Editing a minibinder against FlgN

The target is the flagellar biosynthesis protein FlgN from Desulfovibrionaceae.

Target sequence: MIKYIQENVSRQSKAVLLLSMLLKEEFSLLMKNDPQGVTSVEMVIQELMRQIASERMSLRALAQKIDPTAERLTDILPALADEHRVRLEKLLLKMDGQEQDCAVQAAKNQQLAQALLEQSSSMLDFLHREITPKSHNVYSARGRYQNVAPPATLINGRL

Starting binder sequence: SSLKEQRRFVKSIKKILKKLSPKGKDALIEKLDIATIIPKAPHRRGYLDPKEADKVIESLIFIKTVAEQFHIYGVDDDEEALEKARESVEEYKQ

All structures and binding changes described here are computed predictions, not measurements.

The first variant, L32Y, is predicted to be very harmful. In the parent sequence, L32 on the binder's second helix rests against target M123. The variant cannot be placed reliably on the target, so its contacts are unknown, but tyrosine may be too large and polar for this hydrophobic spot.

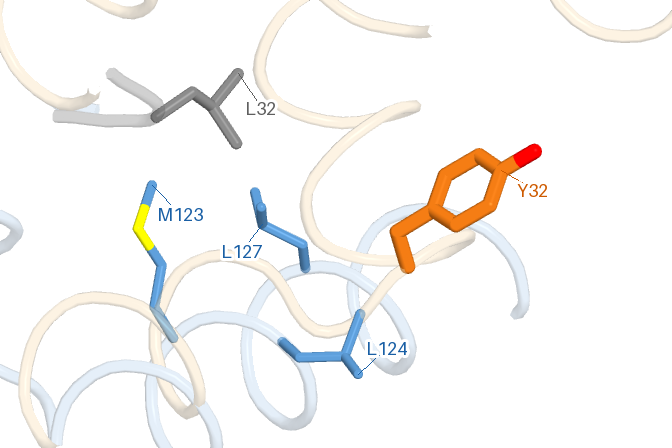
L32Y overlaid on the parent pose near target M123, L124 and L127, with the old side chain gray, the new one orange and target residues blue. The close-ups each come from a single predicted structure, whose polar contacts are dashed; only those that persist from model to model count as bonds in the text.

With A53I/L60G, predicted binding is greatly reduced. Both positions lie on the binder's third helix, where A53 meets target L117 and L60 meets target S120 and L124. The new binding geometry is uncertain. Isoleucine could crowd a tight space, while glycine removes a side chain and tends to destabilize helices, so either edit could be responsible.

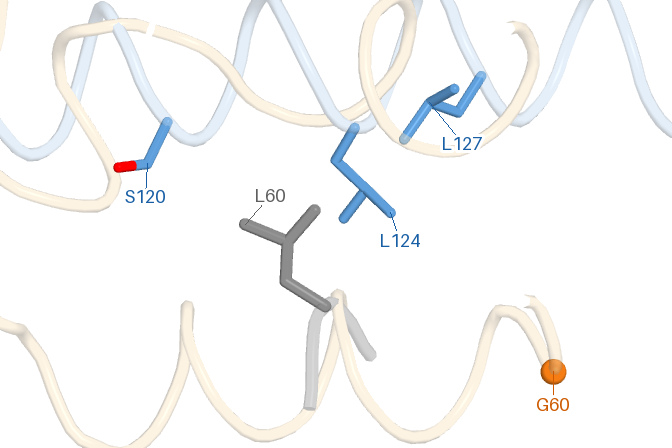
L60G overlaid on the parent pose, with target S120, L124 and L127.

L28W/S59Y also sharply reduces predicted binding. Binder L28, on the second helix, only grazes target M123 and L127, and binder S59, on the third, lies against target L124. No dependable arrangement emerges for the variant. There may be too little room for one or both aromatic rings.

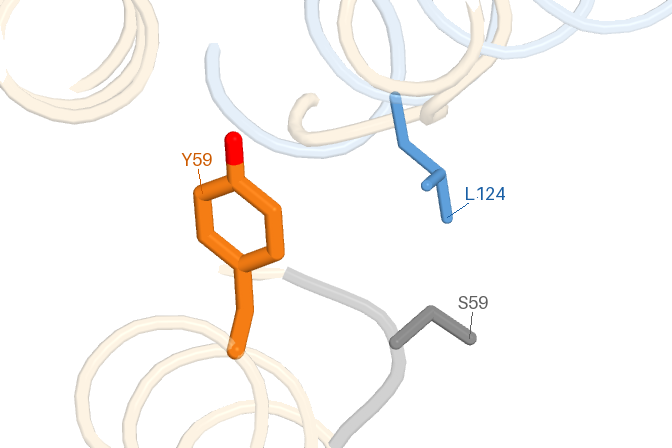
S59Y overlaid on the parent pose beside target L124.

The next edit, R45Y, is predicted to be strongly harmful. At the end of the binder's second helix, R45 forms salt bridges with target E26 and E42. Tyrosine replaces a flexible, charged side chain with a rigid, neutral ring. Without a reliable model of the complex, this variant cannot separate the effect of charge from that of shape.

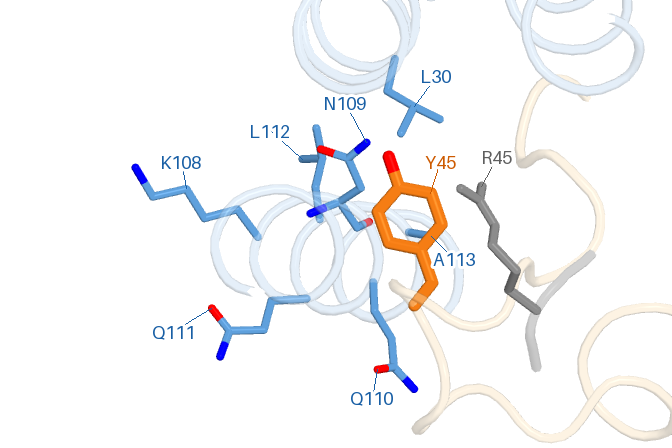
R45Y overlaid on the parent pose, with target L30, N109, Q110 and A113.

Predicted binding is reduced by Y47T. From the loop after the binder's second helix, Y47 hydrogen bonds to target E26 and lies against target N109 and Q110. The variant's placement is unsure, but threonine is probably too short to reach the glutamate or cover the same surface, even though it keeps a hydroxyl.

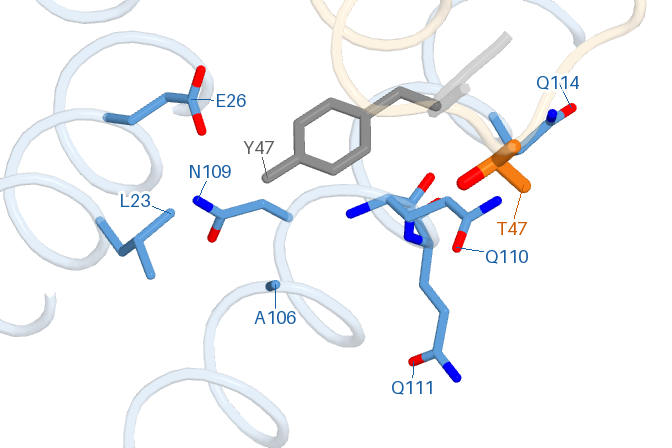
Y47T overlaid on the parent pose near target E26, N109 and Q110.

L20F/G46T, a pair of loop edits, is predicted to do substantial harm. Binder L20 makes only slight contact with target R158, while the backbone of binder G46 hydrogen bonds to target Q110. The new contacts cannot be assigned. Threonine may distort a turn that needs glycine's flexibility, although the phenylalanine could also be at fault.

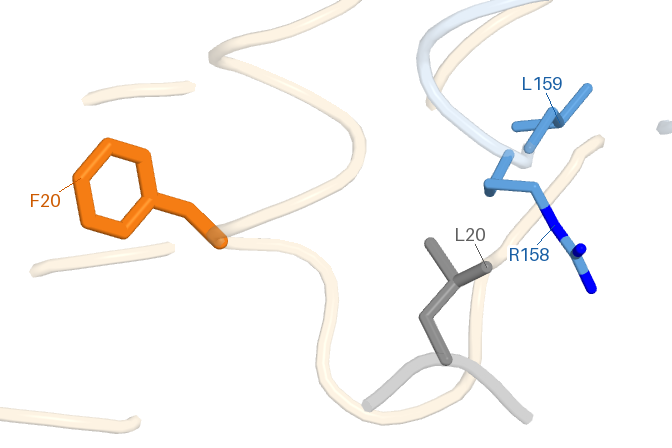
L20F overlaid on the parent pose beside target R158 and L159.

R45M leaves predicted binding essentially unchanged. The salt bridges to target E26 and E42 give way to methionine packing against those residues and target V38, and the binder shifts its position. A positive charge therefore seems dispensable here, and tyrosine's problem was more likely its shape. The starting design remains the parent sequence.

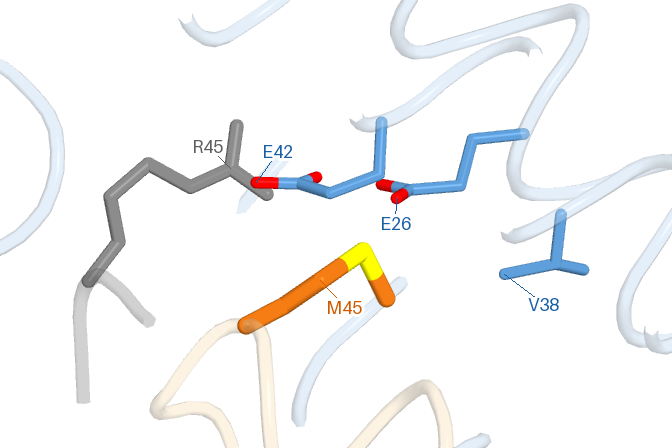
R45M with the old binder overlaid on the new pose, near target E26, V38 and E42.

With P39L, predicted binding is greatly improved. Proline at this position in the second helix contacts target V38, whereas leucine lies against target L116 and L117. The binder shifts, bringing its I34 to target P35 and its I38 to target N33 and D34, while its A35 loses a backbone hydrogen bond to target S120. Leucine plausibly suits the hydrophobic patch, and it also restores the backbone NH that proline lacks, which may steady the helix. This variant becomes the parent sequence.

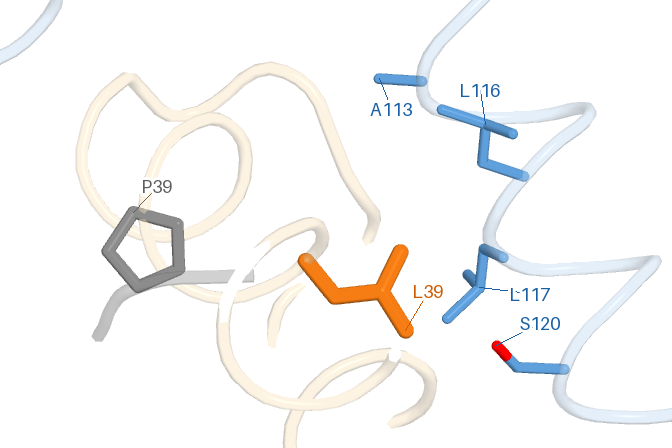
P39L with the old binder overlaid on the new pose, near target A113, L116, L117 and S120.

F9L/L60T is predicted to be harmful. On the binder's first helix, F9 contacts target H128 and I131, but leucine keeps only I131. Binder L60 sits against target S120 and L124, whereas threonine scarcely reaches L124. Both edits shrink a hydrophobic side chain, so lost packing is a likely cause, though their shares are unknown.

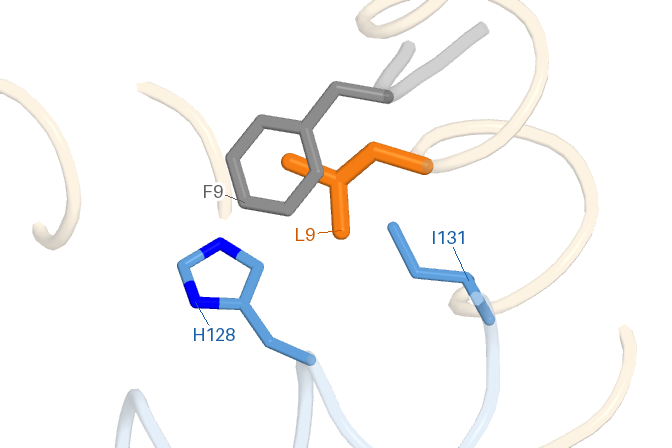
F9L beside target H128 and I131.

The edit L39S reduces predicted binding. Leucine's packing against target L116 and L117 is replaced by faint contact with target L117 and S120. Serine has a backbone NH too, so the result suggests that simply removing proline is not enough, and that leucine's hydrophobic bulk matters.

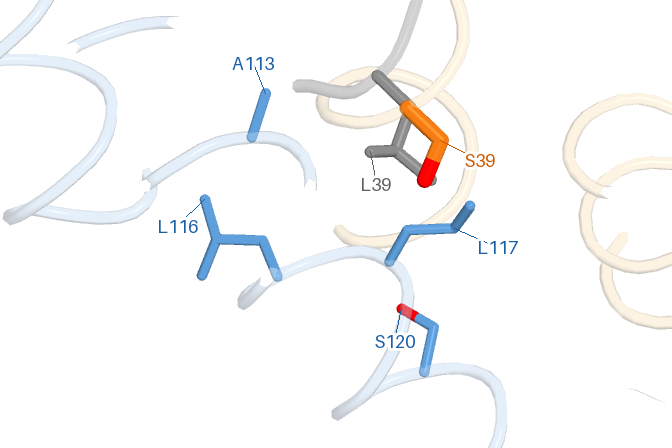
L39S with target A113, L116, L117 and S120.

P42M is predicted to be helpful. Proline at this position in the second helix touches target A113, and methionine keeps that contact while also reaching target L30. Binder I38 loses its contact with target D34. The long nonpolar side chain probably fills the space between L30 and A113 better, and removing proline may also favor the helix. P42M joins P39L in the parent sequence.

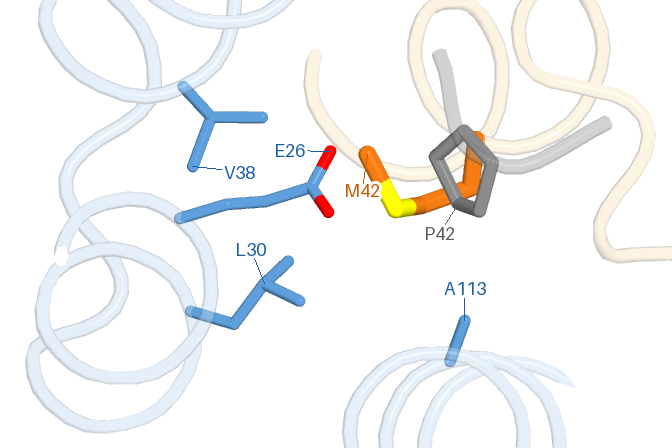
P42M among target E26, L30, V38 and A113.

For E52I/V56S, both on the third helix, predicted binding is reduced. Binder position 52 contacts target L117 with either side chain. Binder position 56 trades packing against target L117 and L124 for a hydrogen bond to target S121. That bond may not repay the lost hydrophobic contact, but an effect of E52I cannot be excluded.

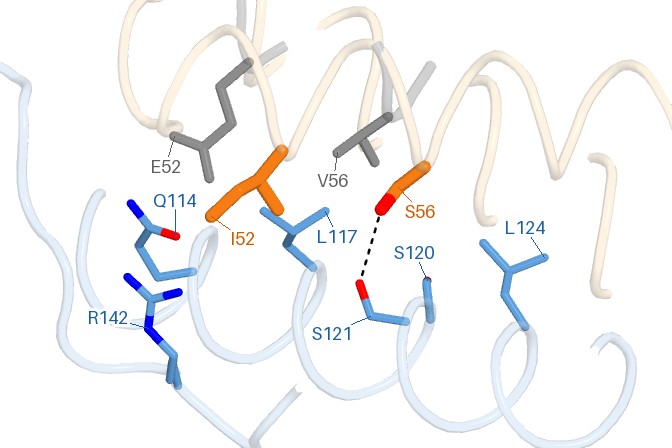
V56S and E52I near target L117, S121 and L124.

R45M/I63A improves predicted binding. In the current parent sequence, R45 forms a salt bridge with target E26 and lies against target E42 and I45. Methionine gives up the bridge, keeps the other contacts and adds target Q46. On the third helix, binder position 63 only brushes target L124 and L127 both before and after. Elsewhere, binder I16 and L28 gain contact with target L127 and binder S12 hydrogen bonds to its backbone, while binder F9 loses target I131.

The smaller alanine may let its neighbors close around target L127. However, R45M alone was predicted to be harmless in a different parent sequence and pose, so that comparison does not isolate I63A. Both edits are carried forward.

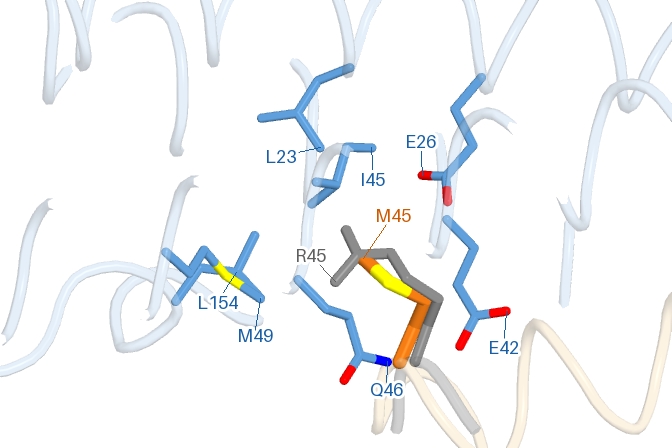
R45M near target E26, E42, I45 and Q46.

I34A is predicted to be harmless. Isoleucine and alanine at this position in the second helix both touch target P35, which suggests that the larger side chain adds little. The parent sequence keeps I34.

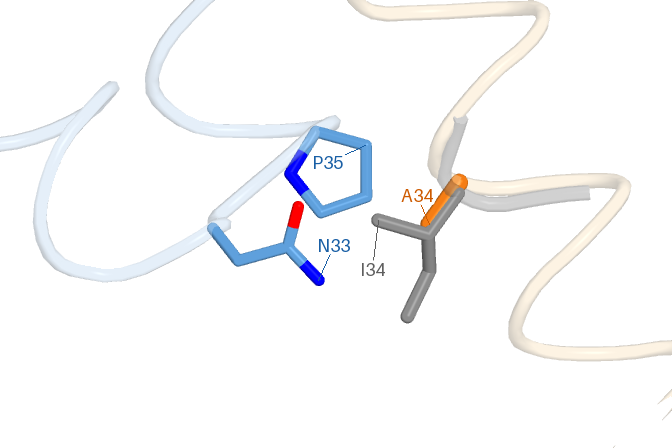
I34A beside target N33 and P35.

Predicted binding is about the same with S12K/E52D. On the binder's first helix, S12 hydrogen bonds to the backbone of target L127 and E130 and touches target I131. Lysine instead bonds to the backbone of target H128 and lies along H128 and E130. Shortening binder E52 to aspartate loosens its contact with target L117, while binder V56 gains target S120. These changes may roughly cancel, and neither edit is kept.

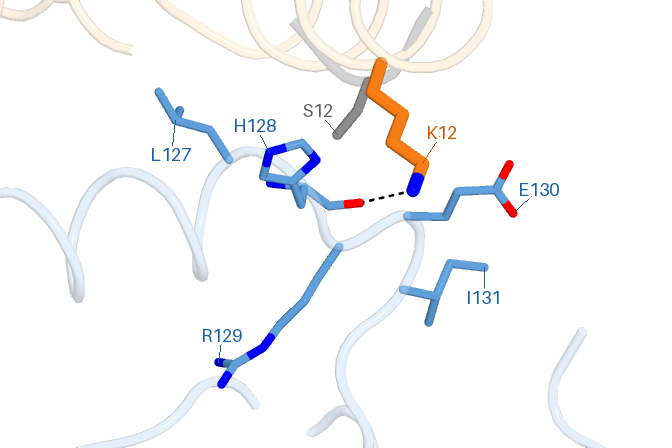
S12K near target L127, H128, E130 and I131.

A41Y is predicted to be harmful. Alanine on the binder's second helix touches target E42, whereas tyrosine hydrogen bonds to target E26 and contacts target E26, L30, V38 and E42. Those local gains do not explain the outcome. The ring may displace its neighbors: despite some new contacts elsewhere, binder I38, L39 and R44 lose their packing against target P35, L116 and E42, respectively. The parent sequence keeps A41.

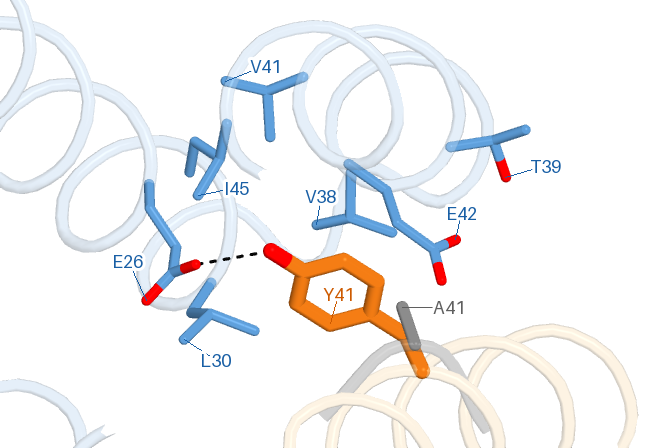
A41Y among target E26, L30, V38 and E42.

The best design overall carries P39L/P42M/R45M/I63A. Its predicted binding is greatly improved over the start, and its interface is modelled with confidence.

Final binder sequence: SSLKEQRRFVKSIKKILKKLSPKGKDALIEKLDIATIILKAMHRMGYLDPKEADKVIESLIFAKTVAEQFHIYGVDDDEEALEKARESVEEYKQ

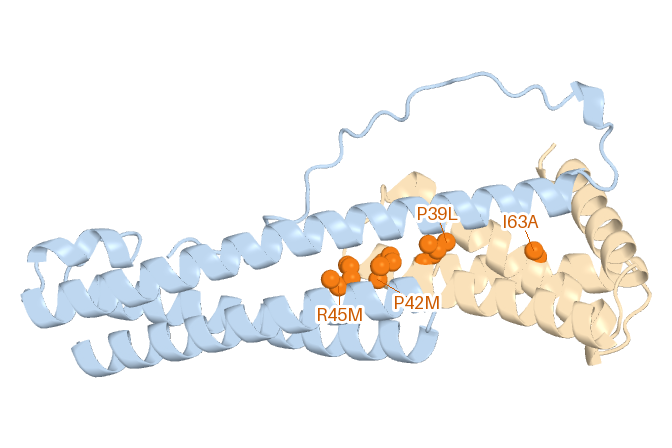
The final complex, with the target pale blue, the binder pale orange and the side chains that differ from the start as orange spheres.

The predictions favor a binder that covers the target's hydrophobic helical surface from A113 to L127 with nonpolar side chains of fitting size. The clearest preferences are leucine at binder position 39, against target L116 and L117, and methionine at position 42, between target L30 and A113, each in place of a helical proline. Binder L32, L48, V56 and L60 extend this coverage across target L117, M123 and L124, while binder F9, I16 and L28 gather around target L127.

Among the polar contacts, the predictions favor keeping binder Y47, which hydrogen bonds to target E26 and lies along target N109 and Q110. The final model also pairs binder R44 with target E42 and binder K19 with target E130, though no variant tests these salt bridges. Binder position 45 appears to need a long, flexible side chain more than a charge, and methionine there is favored together with alanine at position 63.

The predictions disfavor tyrosine at binder positions 32, 41 and 45, and small polar residues at 39 and 47. Paired edits suggest, less firmly, avoiding large aromatics at 28 and 59, replacement of G46, and smaller or more polar residues at 9, 56 and 60. Added bulk is favored where it reaches nonpolar target surface and leaves room for the neighboring side chains.